A helical tyrosine, in the company of arginines, glutamates and a methionine, marked the site on 3-oxoadipate enol-lactonase 2 from Alphaproteobacteria against which a 120-residue nanobody was varied. All structures and outcomes described here were computed, and none was confirmed by experiment.

The target sequence was: MKHSTSDGTVYQRNGFGPTVVLIHGLGMNRAMWQWQLPSLTKDFDVLTYDLWGHGESSNPPSRPSLRLFSNQLIGLLNEANVTTTGVVGFSIGGMIARRFTYDHPSRLSALAILNSAHDRTQKETEAVQTRADQSRESGPNAMVDAALERWFTHPFRLNNPKTIALVRGWLEANDPMVYPKIYQVFVEGNAELVEMIQSIECPTLVMTSQNDHGNTPEMTHRMADAIPGARSVILPKLMHMALAEDPDQINGHLLAFLRNALKI

The starting nanobody sequence was: QVQLQESGGGLVQPGGSLRLSCAASGFTDSGVLLSWVRQAPGEGREWVSSILPEDGESFYAKSVKGRFTIARDNVKNTLYLLMDSLKSDDTAVYYCAKLSLLSGRSFSSWGQGTQVTVSS

Computed backbone of the complex, before any changes:
Amino acid sequence: MKHSTSDGTVYQRNGFGPTVVLIHGLGMNRAMWQWQLPSLTKDFDVLTYDLWGHGESSNPPSRPSLRLFSNQLIGLLNEANVTTTGVVGFSIGGMIARRFTYDHPSRLSALAILNSAHDRTQKETEAVQTRADQSRESGPNAMVDAALERWFTHPFRLNNPKTIALVRGWLEANDPMVYPKIYQVFVEGNAELVEMIQSIECPTLVMTSQNDHGNTPEMTHRMADAIPGARSVILPKLMHMALAEDPDQINGHLLAFLRNALKI
Amino acid sequence: QVQLQESGGGLVQPGGSLRLSCAASGFTDSGVLLSWVRQAPGEGREWVSSILPEDGESFYAKSVKGRFTIARDNVKNTLYLLMDSLKSDDTAVYYCAKLSLLSGRSFSSWGQGTQVTVSS
Repeated sequence: MKHSTSDGTVYQRNGFGPTVVLIHGLGMNRAMWQWQLPSLTKDFDVLTYDLWGHGESSNPPSRPSLRLFSNQLIGLLNEANVTTTGVVGFSIGGMIARRFTYDHPSRLSALAILNSAHDRTQKETEAVQTRADQSRESGPNAMVDAALERWFTHPFRLNNPKTIALVRGWLEANDPMVYPKIYQVFVEGNAELVEMIQSIECPTLVMTSQNDHGNTPEMTHRMADAIPGARSVILPKLMHMALAEDPDQINGHLLAFLRNALKI
Repeated sequence: QVQLQESGGGLVQPGGSLRLSCAASGFTDSGVLLSWVRQAPGEGREWVSSILPEDGESFYAKSVKGRFTIARDNVKNTLYLLMDSLKSDDTAVYYCAKLSLLSGRSFSSWGQGTQVTVSS
């Protein structure tokens, strides 16, 4: 059932059991999780929501930052009467999840970070900054074809035109006056998080795809090494949107982790 | 190139307080995260605290949160670490550091640091 908070966050709640909140990636919306929901809602009370500036949620009420998106999440949890939750974050959502864990450690029971960057090199940072600049100078729509090529394997793009069209539709719906500002959070938020993740104490899973060029296996291993007790998982042969391309692999790892960390 | 110089360390009893200072020559304000890092004997370096210069938002390692305060004096271009309720585990050489938010890595230099010793 669709809900709205007083601060303009649109969210949905499905299933029963321990609560898990799912944070979508940049340029997407809560529907990104549709391939995870059938598995997760069997065991969990699953919250999906639209980040400010995305989907059906309001635009950001102030200058976008990881702090702002962490504030969005705590406001959502308070209005939904959720005391503690597992948090699953994808890409920028993984950055928000890490920031939220620093801000509100007593509200988390488990953390899963999917296809999210950590400790970028200068070359990696320049590449992301170039894309942020392009979104501002040429509009977000100019970037969509290149994004789809980075996100999905070539065979998948050929054989699944409906899924590609769906994701293209999400990317093309982004507001050109807002999206570049949020893209800049994706660039700048990386360095902010590098040291603070040492403070994470909840059970943590860090997962990415072997061929995710922006969120590499090496980053995932380094992130897991920096978080006490975390484990890493690398999905073979998949790219950025593995959660849509091969949901069974993602879902298997995610379910096993969440069942263990949230006990029942 | 910015040079960082730490001062204010010393010998103090448990429960005591110290204020560390870090003076920066050639300081610039934009796009950086200013940090304190410490190294105890035989250990690797441990992040202590960071501050964003623009809005003053501060971050702390769990081991020091509630006891230490990071602050910046924009007029003097000086970074401070106010340490209260000191414990023997806080004994270390303390360094200040500068991390560029836009490069994804530190451009900081490490000075010689300032020794903090907490013992009865």

Numbering ran sequentially along each chain, without an antibody scheme. In the starting model, binder F59 in CDR2 lay against target R99, Y102, E192 and M196. Binder E57 formed salt bridges with target R67 and R99, and binder E54 with target R63. From the framework, W47 rested on target E195 and M196, the Y60 backbone hydrogen-bonded to target Y102, and K62 paired with target E201. In CDR3, L101 met target A191. Each variant was made from, and compared with, the best design so far, termed the parent.

Scoring of S103D in CDR3 placed it far below the parent in predicted binding. The serine had only grazed target R120, T121, Q122 and T125, and the variant could not be positioned reliably. A charge may have been unwelcome there, although such slight contacts did not explain so large a loss.

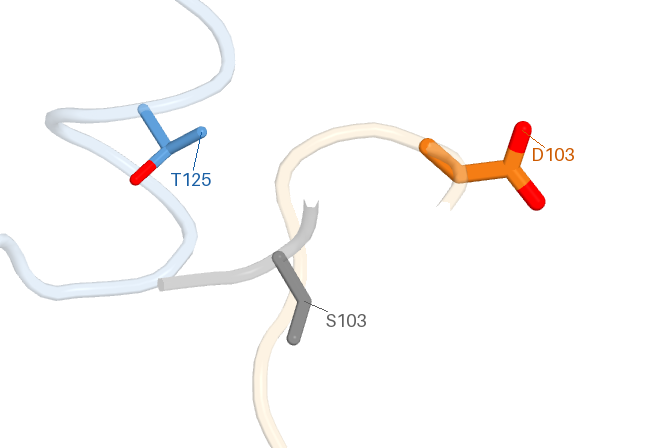
S103D near target T125, with the variant laid onto the earlier pose, the old side chain in gray, the new in orange and the target in blue. Only one of the repeated predictions is pictured each time, with dashes for its possible hydrogen bonds; a bond that most other predictions lack is treated as absent in the text.

The CDR2 pair E54Y+D55P raised predicted affinity and became the parent. Binder E54 gave up its salt bridge to target R63, and D55 its faint contact with target R67. Neither new residue made a persistent contact, but binder L99 now rested on target A191. Proline may have stiffened the loop usefully, though the two substitutions were not tested apart.

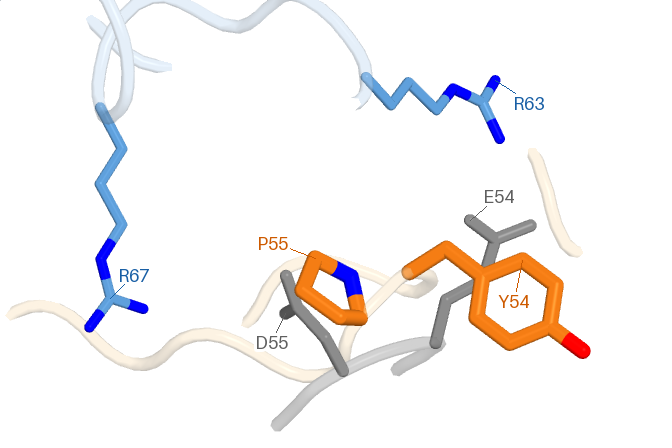
E54Y+D55P with target R63 and R67.

When L33F was made in CDR1, modelled binding went down. The leucine had skimmed target A191 and E192, whereas the phenylalanine pressed against E192, and binder R105 lost its packing against target D119 and T121. The larger ring may have gained its contact at the expense of CDR3.

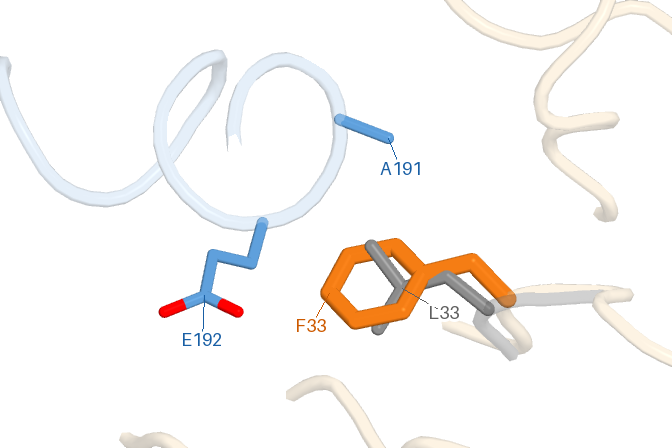
L33F with target A191 and E192.

The L102D variant, in CDR3, was predicted to bind worse and was dropped. Light contacts with target T125, Q129, Q184 and E188 gave way to a marginal one with Q122. Binder R105 also lost its packing against target D119 and its backbone hydrogen bond with target R120. Repulsion from target E188 plausibly shifted the loop.

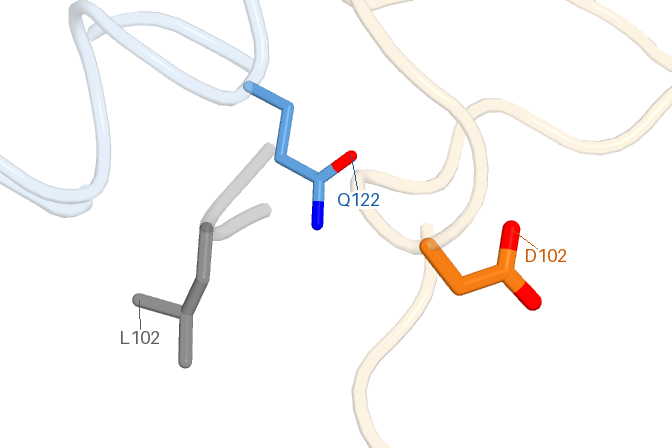
L102D near target Q122, with the old binder laid onto the new pose.

The prediction for L52Y+F59P, both in CDR2, put it far below the parent. Binder L52 had only brushed target E192, while F59 had lain against target R99, Y102, E192 and M196. No dependable pose emerged. Loss of the aromatic ring was a likely cause, but the bulkier residue at 52 could have contributed.

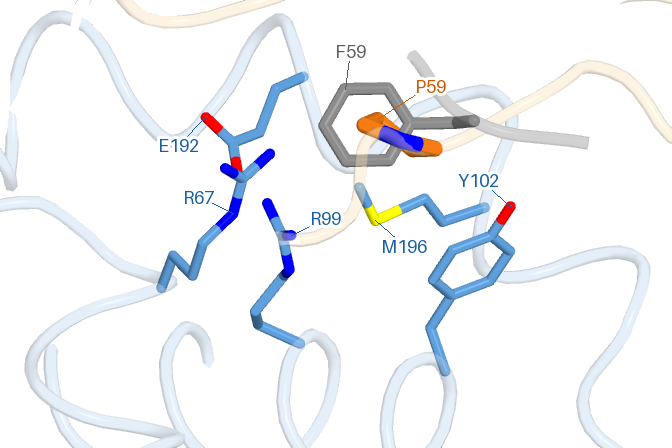
F59P with target R67, R99, Y102, E192 and M196.

R105D in CDR3 sharply lowered predicted affinity. In the parent, this arginine lay along target D119, R120 and T121, shared a backbone hydrogen bond with R120, and formed salt bridges with target D119 and E218, despite the nearby target R222. The variant had no reliable placement, presumably because a short acid now faced two acidic partners.

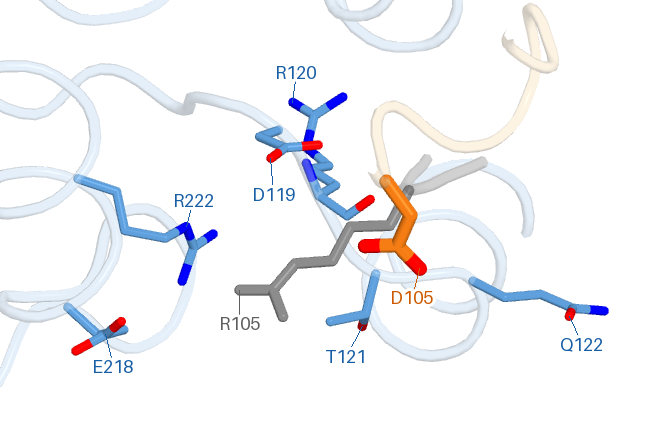
R105D with target D119, R120, T121, Q122, E218 and R222.

With F59H+G104S, in CDR2 and CDR3, computed binding fell steeply. Histidine offered a more polar ring to the patch around target Y102 and M196, and serine added a side chain where glycine had skirted target R120, T121, T125 and N190. The complex became uncertain, and either substitution could have been responsible.

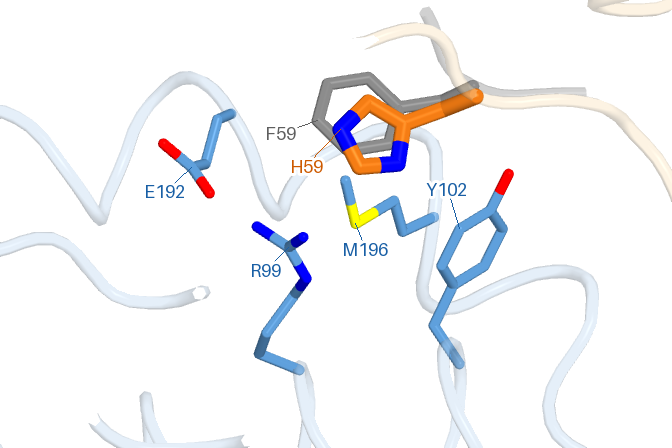
F59H with target R99, Y102, E192 and M196.

The L33A+R105D variant was expected to bind far worse and was discarded. It shortened the CDR1 side chain near target A191 and E192 and removed the CDR3 partner of target D119 and E218, leaving no trustworthy pose. Because R105D alone had caused a large loss, little could be inferred about the alanine.

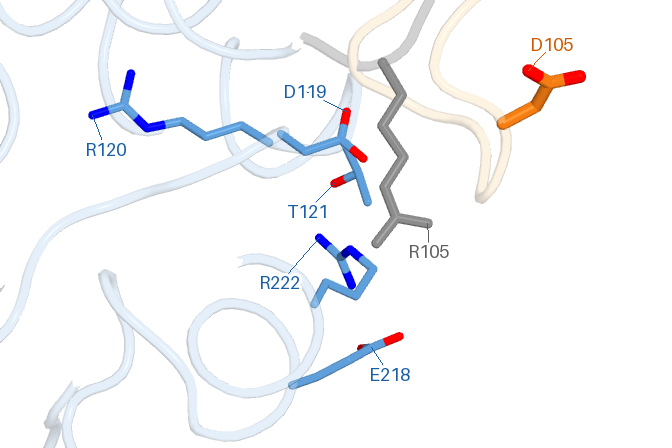
R105D with target D119, R120, T121, E218 and R222, the variant laid onto the earlier pose.

Scoring placed E57W, in CDR2, far beneath the parent in predicted binding. The glutamate had bridged target R67 and R99, and the tryptophan variant found no settled arrangement. Although an indole can stack against arginine, it apparently could not replace a compact negative charge here.

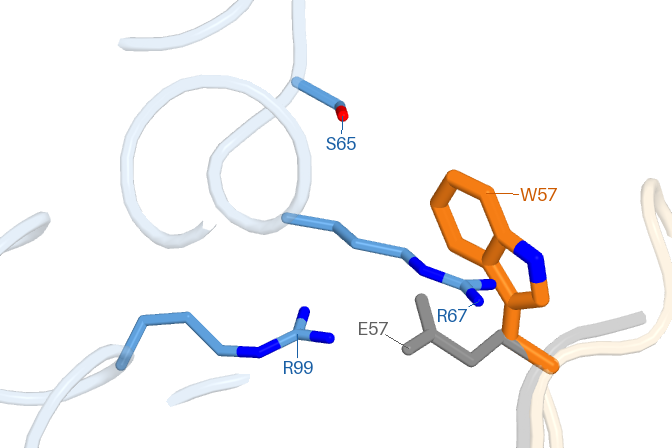
E57W with target S65, R67 and R99, the variant laid onto the earlier pose.

At the same position, E57D raised predicted affinity and was carried forward. Aspartate kept both salt bridges and also packed against target R67. Binder L52 now met target E192, and binder Y54 lay against target R63 and hydrogen-bonded to its backbone, although binder L99 lost its packing against target A191. An acid shorter by one methylene may have drawn CDR2 closer to the surface.

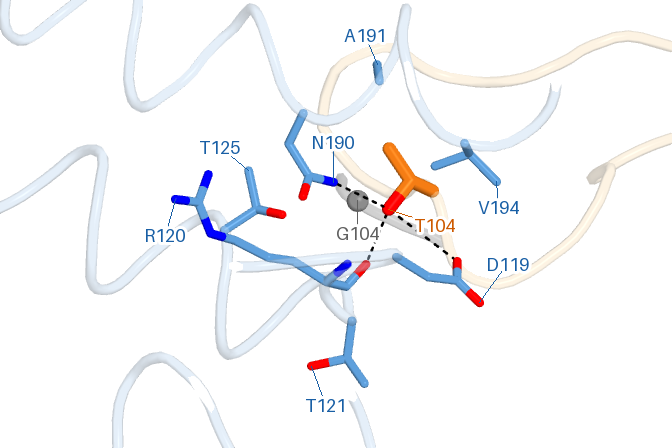
G104T with target D119, R120, T121, T125, N190, A191 and V194.



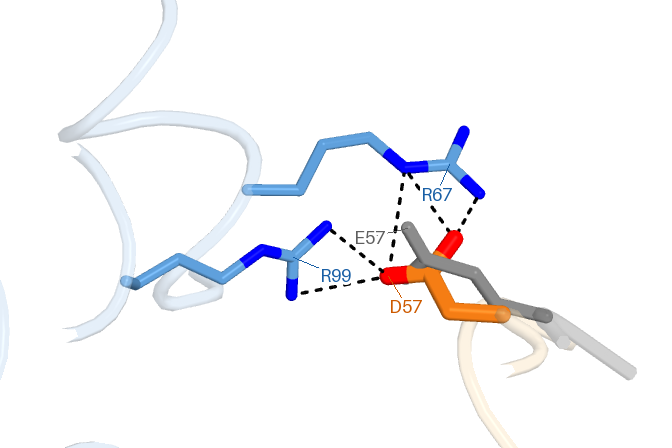
E57D with target R67 and R99.

When Y54R+D57N was introduced into CDR2, modelled binding dropped greatly. The tyrosine's contacts with target R63 and the aspartate's salt bridges to target R67 and R99 gave way to an unresolved pose. Adding a positive charge while removing a negative one probably suited this arginine-rich patch poorly, though the two effects were not separated.

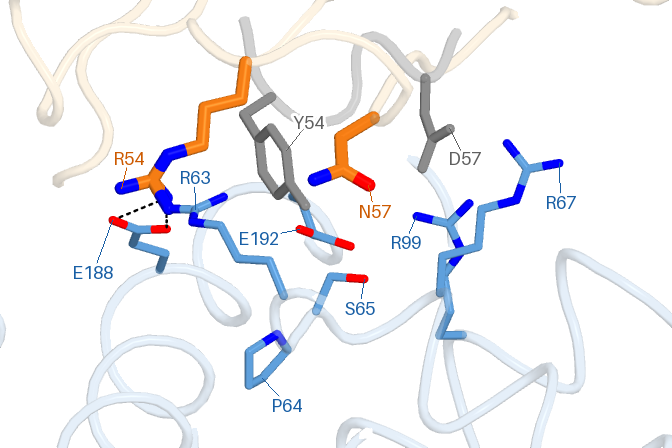
Y54R+D57N with target R63, R67, R99 and neighboring residues.

The L102T variant, in CDR3, was predicted to bind better and was kept. Leucine had made only glancing contact with target T125, Q129, V187 and E188, whereas threonine sat against E188. Together with the result for aspartate, this suggested that a small, uncharged side chain fitted best beside the target's glutamate.

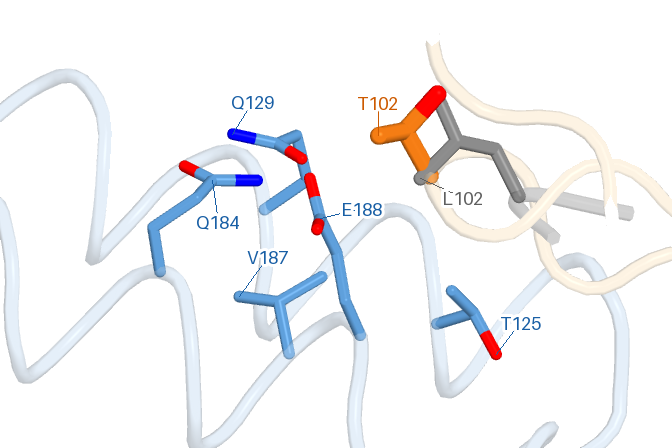
L102T with target T125, Q129, Q184, V187 and E188.

The prediction for F59Q in CDR2 ranked it far below the parent. Glutamine retained contact with target Y102 and M196 but not R99 or E192. Binder D57 lost its salt bridge to target R67, and binder Y54 its packing against target R63. New hydrogen bonds from Y54 to target E188 and from the binder's G56 backbone to target R67 did not compensate. The phenyl ring therefore seemed both to fill its own patch and to hold the loop in register.

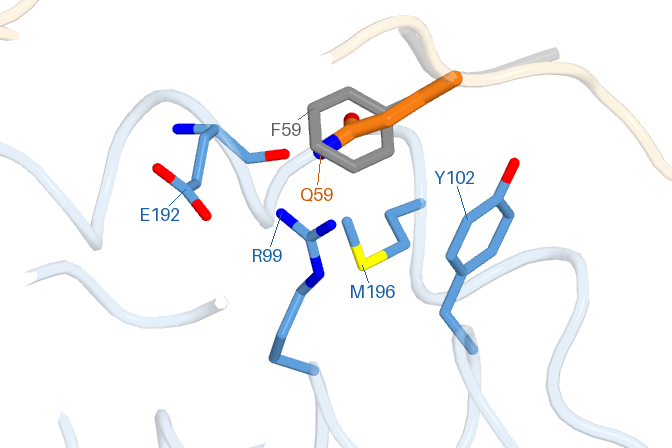
F59Q with target R99, Y102, E192 and M196.

L52D, also in CDR2, greatly lowered computed affinity. The leucine had rested on target E192, and the variant could not be placed with confidence. Exchanging a nonpolar contact for a carboxylate beside that glutamate probably introduced repulsion.

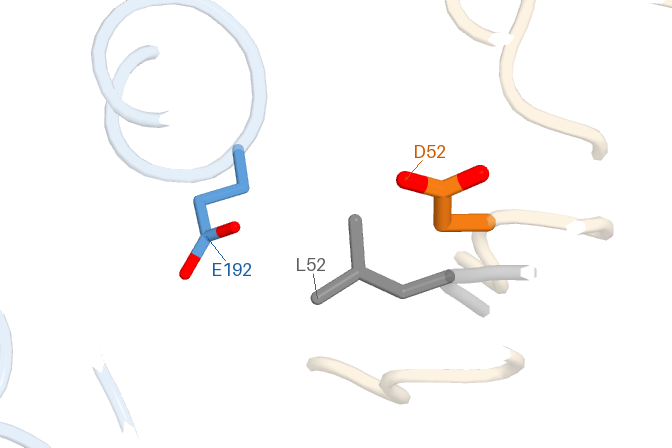
L52D with target E192.

The best design overall carried E54Y+D55P+E57D+L102T and was predicted to bind far better than the start, with a confidently modelled interface. It did not carry L33S+G104T, a CDR1 and CDR3 pair tried between E57W and E57D and predicted to bind far worse than its parent. That variant had no reliable pose, and the faint earlier contacts of binder L33 and G104 did not show which substitution was responsible.

The sequence of the best design was: QVQLQESGGGLVQPGGSLRLSCAASGFTDSGVLLSWVRQAPGEGREWVSSILPYPGDSFYAKSVKGRFTIARDNVKNTLYLLMDSLKSDDTAVYYCAKLSLTSGRSFSSWGQGTQVTVSS

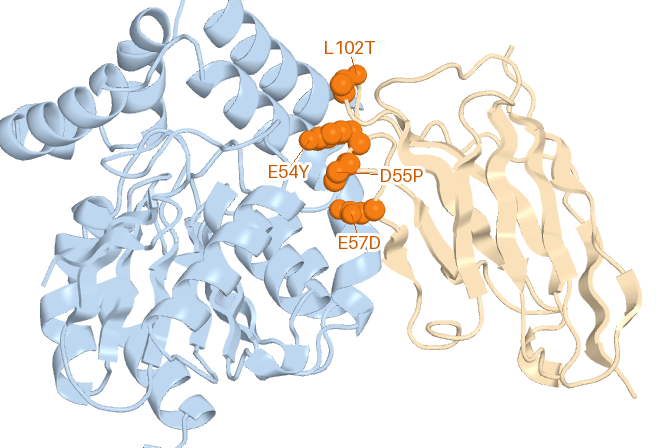
The final complex, with the target in pale blue, the binder in pale orange and side chains differing from the start as orange spheres.

The predictions favored a binder anchored through CDR2, with phenylalanine at 59 against target R99, Y102, E192 and M196, and an acid at 57, preferably aspartate, bridging target R67 and R99. Around these, they favored leucine at 52 on target E192 and, as a pair, tyrosine at 54 by target R63 and proline at 55 by target S65 and R67. Framework W47, Y60 and K62 contributed contacts but were never varied. In CDR3, L99 and L101 met target A191 and E188, and threonine was preferred at 102. Arginine was much preferred to aspartate at 105, although it was not among the final model's main contacts. The predictions disfavored acids at binder positions 52, 102, 103 and 105, bulky aromatics at 33 and 57, and every variant that replaced F59 or G104, the latter tested only in combination.